# Reading a minibinder interface, mutation by mutation

The target is a STAS domain-containing protein from Streptomyces.

Target sequence: METRSPREDGQPSPARVRPGGPAPLLLQTVHEHRPGLGGISVLKARGTVDASNARLFSEALAEHVAHAGQAGEHPLLDLSEAYLACADAVRSLDRATGALAHTGRALSVVQPRPHVREALTSAGLPGIRVHATLASALDALTSREPPRERAYQPAYEPARPDPGGLG

Starting minibinder sequence: GLPELRRRFAYLMDKRLVEDALDFVIENKENEDFTRFHAEAVKARADTDPDYRQLKELTYEHMSSRRFLEIFNEVLAQPN

Co-folded model of the target and the binder:
Amino acid sequence: METRSPREDGQPSPARVRPGGPAPLLLQTVHEHRPGLGGISVLKARGTVDASNARLFSEALAEHVAHAGQAGEHPLLDLSEAYLACADAVRSLDRATGALAHTGRALSVVQPRPHVREALTSAGLPGIRVHATLASALDALTSREPPRERAYQPAYEPARPDPGGLG
Amino acid sequence: GLPELRRRFAYLMDKRLVEDALDFVIENKENEDFTRFHAEAVKARADTDPDYRQLKELTYEHMSSRRFLEIFNEVLAQPN
């Protein structure tokens, strides 16, 4: 007969807020086309990734990666305004990018805050590439996929033994 | 120098910007004098100040530098 009611039973609690605490996670996708590189799809994350939204973050990342692949675009993740509050956030990145690693492709993570950069360096995730700036990320992508403006070869690349993605 | 690092850290904690303070600590993780200062501040205040408690927890969660953690743990282990 006992208390079963969680304190967070849909009723707000004013004691939950801490000064300077986590901001709600906001995700926004921007598509751009860059000469010599083609399409890029940038997911910008703002706010905090913590245990309460790590699964949603992972699902959004996986969807972003899949949509970019379907559109033939390079997927990028802008973490310049994001805070990763827990190890689950790093696992979310790993989970969302695992398929890219299998095809030699990667999600380009740009402008991570210092704690994010520290975590990603330590984790060594094979499906991501970390860059301090957008320019560095774009330079790396250009080097891996030279401009195809004059030597277009659409039909013959799928004949590779293991069909490669963007890489 | 160290006095400037201490002032910046104190400013961030006074403004309750714990995440920014963590990032500042990580950016300066090679400065062993600052690491000791940060560790001493956490040791002195984490039991009574929720922001410093959070900073202690975030430091362990996010800091990967072995040398930093050696210093940090050494300071925290000293008697008061």

All structures and binding effects described here come from computational prediction, not from experiments at the bench.

## 1. What does R16V do in a binder loop?

R16V ranks worse than the starting sequence, which remains the working design. The mutation trades the binder's long, positively charged Arg16 for a short, branched valine. Neither version can be placed reliably on the target, so there are no contacts to explain the difference.

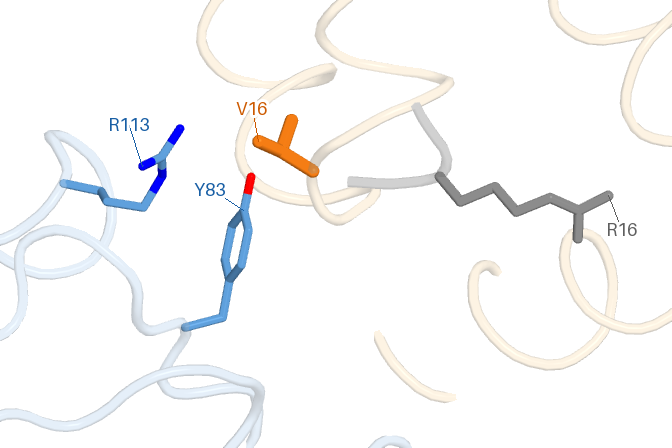
R16V near target Tyr83 and Arg113, with the old binder laid onto the new pose, the old side chain in gray, the new one in orange and target residues in blue. These views use one predicted model apiece and draw its polar contacts as dashes; the discussion ignores those that don't recur across predictions.

## 2. How does E61L fare in helix 4?

E61L outperforms the start in silico and joins the working design. With glutamate at position 61, the binder has no dependable placement. With leucine it settles onto the target, and Leu61 rests against target Cys86 and Ala87. These small, nonpolar neighbours probably suit a hydrocarbon side chain better than a charge that prefers water.

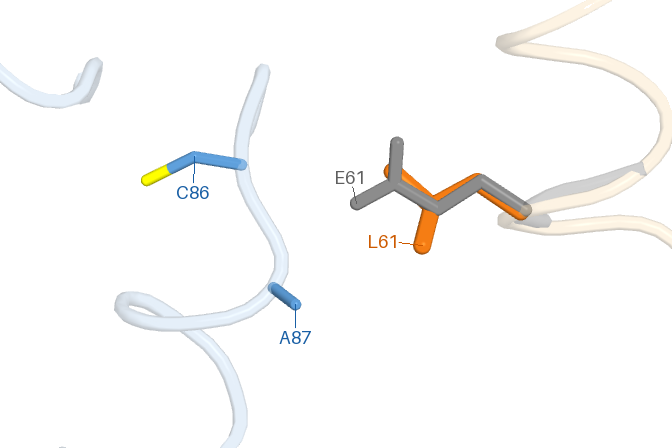
E61L beside target Cys86 and Ala87, with the old binder laid onto the new pose.

## 3. Does S64N change the picture?

S64N ranks far worse and is dropped. The binder's Ser64, in a loop, hydrogen-bonds to target Glu118, makes a backbone hydrogen bond with it too, and sits against Glu118 and Ser122. With asparagine, the complex becomes uncertain. Asparagine is also polar, but its larger amide may not fit where serine's compact hydroxyl does.

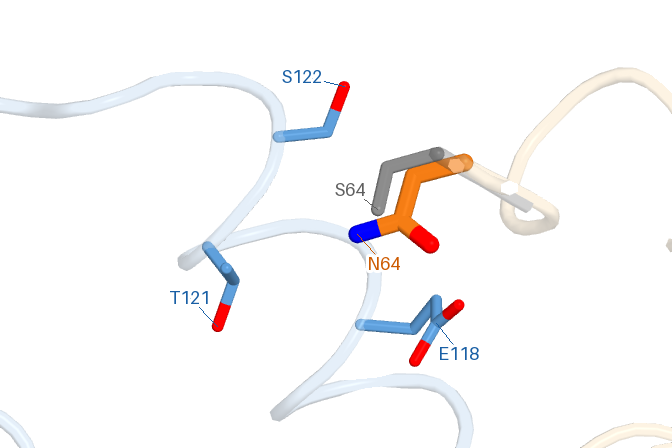
S64N with target Glu118, Thr121 and Ser122.

## 4. What happens when H62N trades a ring for an amide?

The modelled interaction gets weaker with H62N, so histidine stays. From the binder's helix 4, His62 hydrogen-bonds to the backbone of target Leu84 and lies against target His115 and Ala119. The variant has no trustworthy binding mode. Asparagine can still form hydrogen bonds, which suggests that the ring's reach or packing surface is what it lacks.

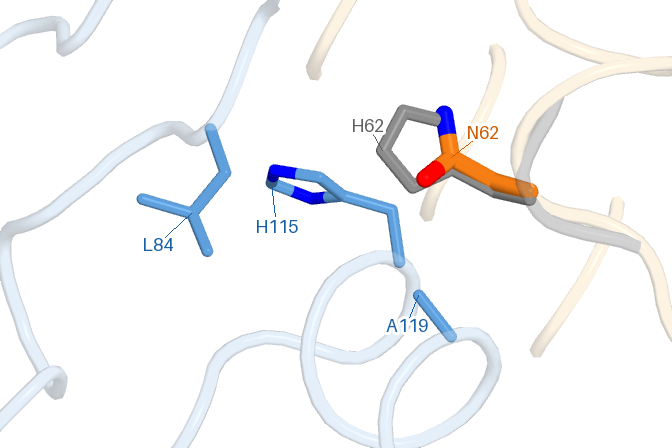
H62N overlaid on the earlier pose, near target Leu84, His115 and Ala119.

## 5. How do K29S and L58W behave together?

K29S with L58W brings a large predicted loss, and neither is kept. The binder's loop residue Lys29 forms a salt bridge with target Glu118, while Leu58 in helix 4 only grazes target Tyr83 and Ala85. Serine gives up the charge and tryptophan adds considerable bulk. Either could be why the variant no longer docks convincingly.

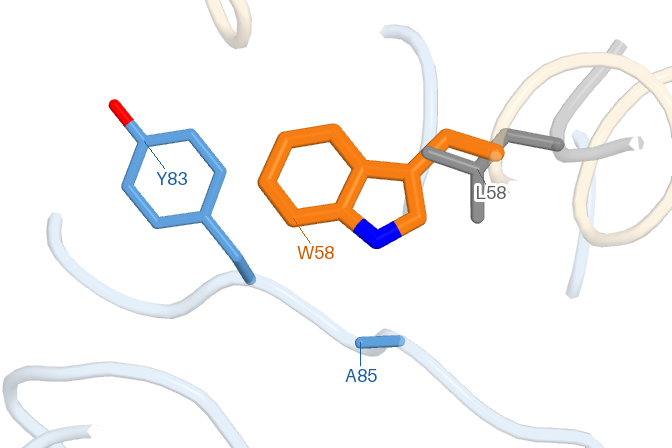
L58W beside target Tyr83 and Ala85.

## 6. What about E19W and L22D in helix 2?

Together, E19W and L22D underperform badly in silico and are set aside. In the working design, binder Glu19 leans on target Tyr83, and binder Leu22 on target His115. The variant's placement is unresolved. Putting a charge where leucine provided nonpolar contact may be costly, though the large tryptophan could also contribute.

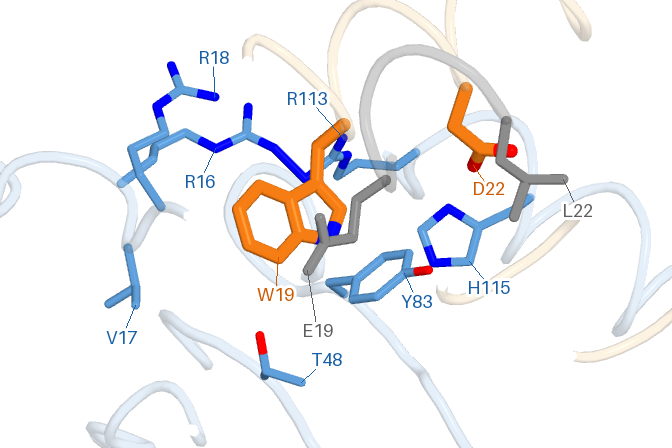
E19W and L22D overlaid on the earlier pose, among target residues including Tyr83, Arg113 and His115.

## 7. Where do R16I and D23T leave the design?

With R16I and D23T, the design ranks far worse, and both are discarded. Binder Arg16 touches target Pro19. Binder Asp23, in helix 2, does much more: it nestles against target Arg113, Pro114 and His115, forms a salt bridge with Arg113, and hydrogen-bonds to both the backbone and side chain of His115.

The variant finds no reliable position. Threonine cannot supply that salt bridge, making it a plausible cause, but this trial does not separate the mutations.

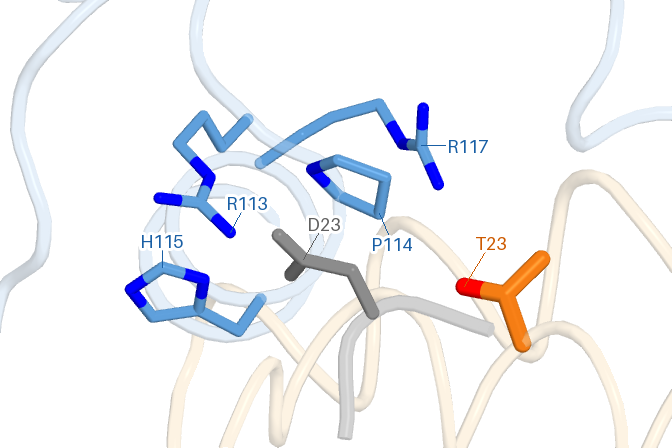
D23T overlaid on the earlier pose, by target Arg113, Pro114, His115 and Arg117.

## 8. What does D23W do by itself?

D23W is predicted to be strongly deleterious, and the working design keeps its aspartate. Here the loss of a well-defined complex traces to binder position 23 alone. A small carboxylate can pair with target Arg113 while accepting hydrogen bonds at His115, near the beginning of a target helix. A bulky, uncharged indole seems unable to do the same.

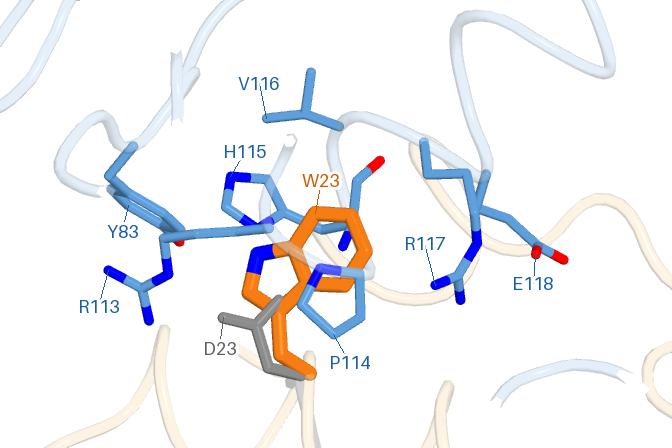
D23W overlaid on the earlier pose, with target Tyr83 and the stretch from Arg113 to Glu118.

## 9. How does I26K combine with L58T?

I26K plus L58T makes the modelled interaction much weaker, so the pair is left behind. Binder Ile26, in helix 2, fits against target Pro114, His115 and Glu118, whereas binder Leu58 just brushes target Tyr83 and Ala85. Lysine might look like a partner for Glu118, yet no credible arrangement emerges. Losing isoleucine's nonpolar packing is one explanation, although a cost from Thr58 cannot be excluded.

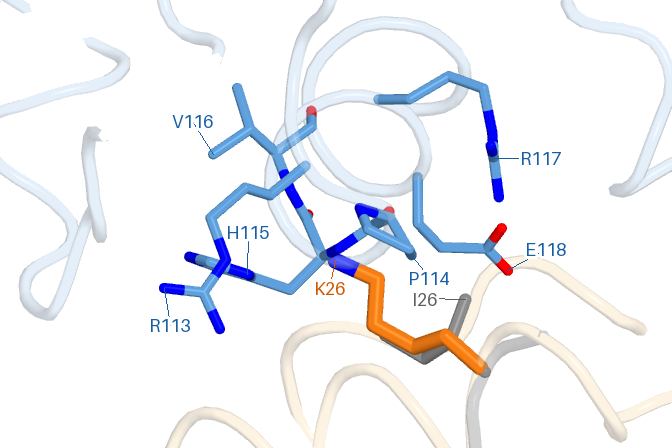
I26K overlaid on the earlier pose, along target Arg113 through Glu118.

## 10. What follows from the amides of D23N and H62Q?

D23N and H62Q give a large predicted loss and are not adopted. The binder's orientation becomes unclear. Asparagine nearly matches the shape of binder Asp23 but lacks the charge that pairs with target Arg113. Glutamine removes the ring that binder His62 sets against target His115 and Ala119. Both changes look mild on paper, and their shares of the loss are unknown.

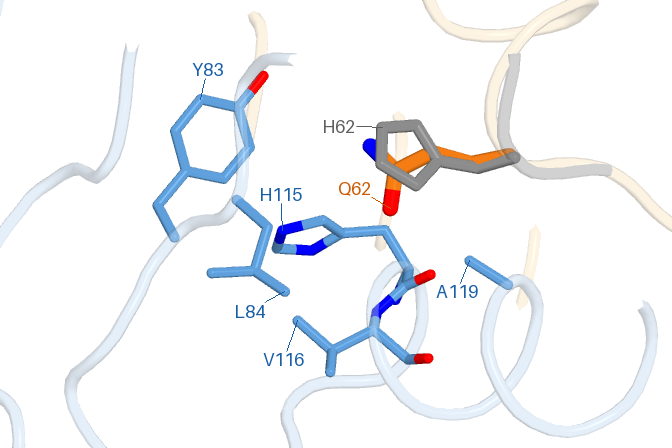
H62Q overlaid on the earlier pose, with target residues including Leu84, His115 and Ala119.

## 11. How does the loop respond to M63R and S64H?

The variant carrying M63R and S64H ranks far worse, leaving the working design unchanged. Binder Met63 hardly reaches target Glu118, while binder Ser64 is hydrogen-bonded to it. No dependable contacts can be read after the change. As with S64N, a larger residue at position 64 may disrupt a close fit, though Arg63 could play a part.

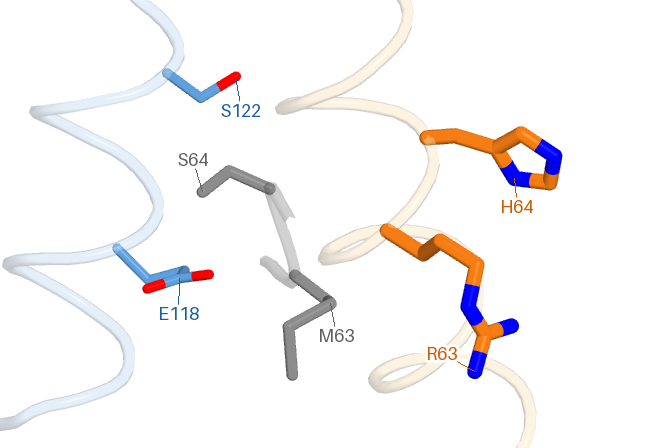
M63R and S64H overlaid on the earlier pose, near target Glu118 and Ser122.

## 12. What comes of pairing D20E with H62F?

D20E with H62F is predicted to be beneficial, and both enter the working design. In the binder's helix 2, the salt bridge from Asp20 to target Arg113 gives way to Glu20 touching and hydrogen-bonding to target Tyr83. Binder Phe62 gives up histidine's hydrogen bond to the backbone of target Leu84, and instead presses against that residue as well as His115 and Ala119.

An aromatic ring may matter more than a hydrogen bond at position 62, which would fit the asparagine and glutamine results. Still, neither mutation can take the credit alone.

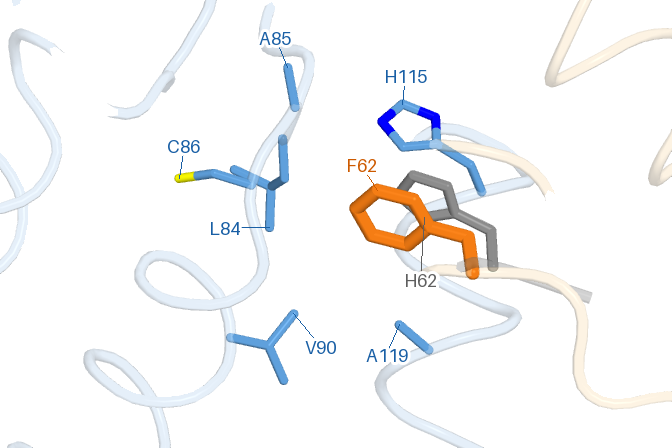
H62F among target Leu84, Ala85, Cys86, Val90, His115 and Ala119.

## 13. What is the effect of D23E with L58F?

D23E and L58F underperform the new working design by a wide margin in silico, and are rejected. Beforehand, binder Asp23 bonds to target Arg113 and His115, and binder Leu58 rests on target Ala85. Afterwards, the binder cannot be positioned with confidence. Glutamate preserves the charge, so its extra length may spoil the hydrogen-bond geometry. Alternatively, phenylalanine may crowd Ala85.

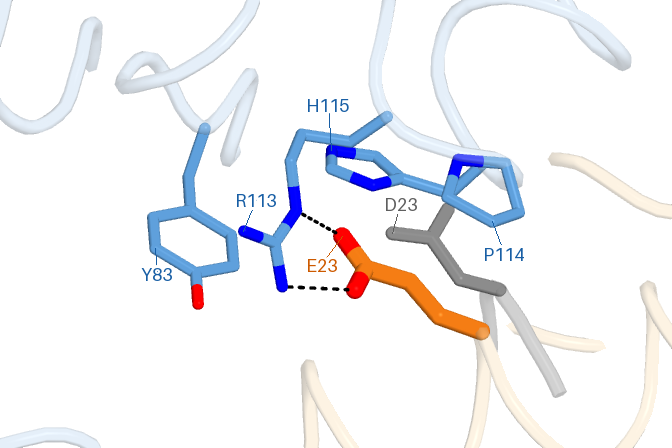
D23E with target Tyr83, Arg113, Pro114 and His115.

## 14. How do the isoleucines of R16I and L58I fare?

R16I with L58I ranks far worse and is not carried forward. Binder Arg16 touches the target's own Arg16 in the working design, but Ile16 has no consistent partner. Binder Ile58 still meets target Ala85, as leucine did. The whole binder shifts, however, and its Ile26 and Lys29 stop packing against target Glu118. Part of the cost may therefore arise away from the mutated positions.

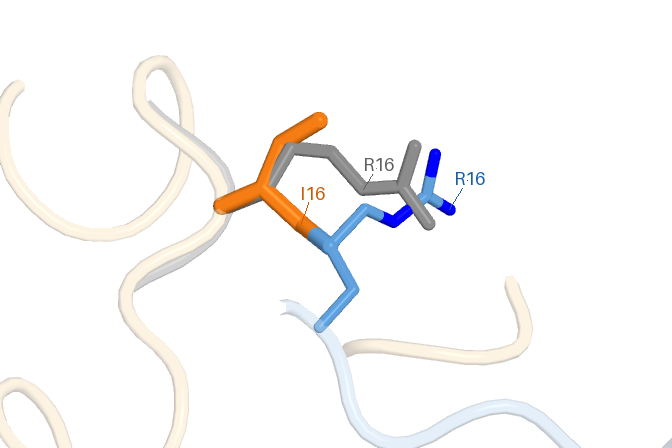
Binder mutation R16I near target Arg16, with the old binder laid onto the new pose.

## 15. What does E19F do to helix 2's contacts?

E19F yields a predicted gain and becomes part of the working design. Binder Glu19 lay against target Tyr83 alone, whereas Phe19 also reaches target Ala85 and His115. The ring probably covers this partly aromatic surface better than a carboxylate can. The contact between binder Arg16 and target Arg16 disappears without cancelling the gain.

This hints that L22D was the greater problem in trial 6, although tryptophan is larger than phenylalanine and may fit differently.

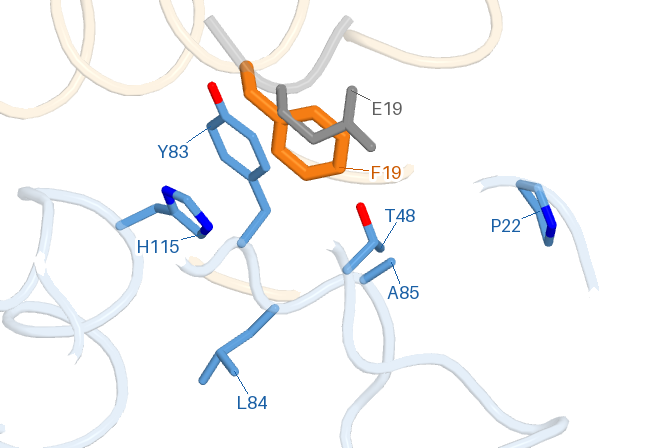
E19F with target residues including Tyr83, Ala85 and His115.

## 16. How does another aromatic mutation, D23Y, compare?

The modelled interaction gets far weaker with D23Y, so aspartate is retained. The variant has no settled binding mode. Tyrosine offers a hydroxyl, but on a long, neutral ring that presumably cannot reproduce binder Asp23's salt bridge to target Arg113 or its close hydrogen bonds with target His115.

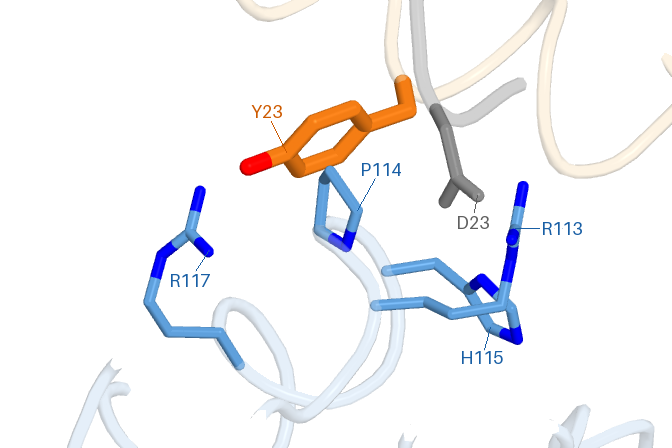
D23Y overlaid on the earlier pose, by target Arg113, Pro114, His115 and Arg117.

## 17. What happens when E20P introduces a proline?

E20P is predicted to be roughly neutral, and the working design keeps Glu20. The hydrogen bond from binder Glu20 to target Tyr83 is replaced by a glancing contact from proline. The binder also shifts, and its Asp23 no longer packs against target His115. Proline often disrupts helices but may be tolerated this early in helix 2, and the Tyr83 hydrogen bond appears dispensable.

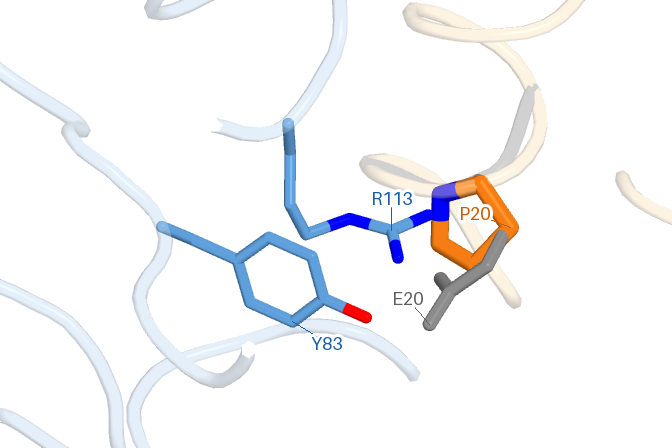
E20P near target Tyr83 and Arg113, with the old binder laid onto the new pose.

## What does this target want from a binder?

The best design of the series carries E19F, D20E, E61L and H62F. It ranks far better than the start, and its interface is predicted with confidence.

Final sequence: GLPELRRRFAYLMDKRLVFEALDFVIENKENEDFTRFHAEAVKARADTDPDYRQLKELTYLFMSSRRFLEIFNEVLAQPN

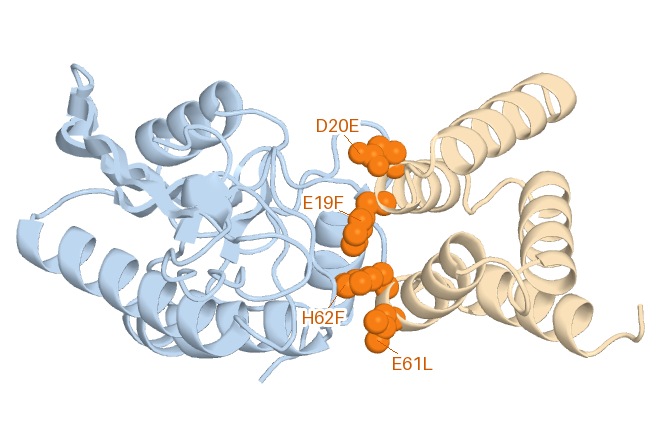
The whole final complex, with the target in pale blue, the binder in pale orange and side chains that differ from the start as orange spheres.

The predictions most consistently favor aspartate at binder position 23, where a short, negative side chain engages target Arg113 and His115. Tryptophan and tyrosine each rank far worse there, as do the paired mutations that include threonine, asparagine or glutamate.

Around that polar anchor, they favor aromatic and nonpolar packing. Binder Phe19 covers target Tyr83, Ala85 and His115, and binder Phe62 meets target Leu84, Ala85, His115 and Ala119. The binder's Leu22 and Ile26 also gather around His115. Leucine is preferred over glutamate at binder position 61, although it is not among the final interface contacts.

Along the target helix, the favored design keeps a small Ser64 and a positive Lys29 facing target Glu118. Its Glu27, never varied here, forms a salt bridge with target Arg117. Binder position 20 looks more forgiving.

The predictions argue against replacing binder Asp23, enlarging Ser64 or putting an amide at position 62. Charges at binder positions 22 and 26, and replacements for Lys29 or Leu58, also look risky, though that evidence comes only from paired mutations. Binder Arg16 is best kept as well: every variant without it ranks worse, for reasons the final contacts do not explain.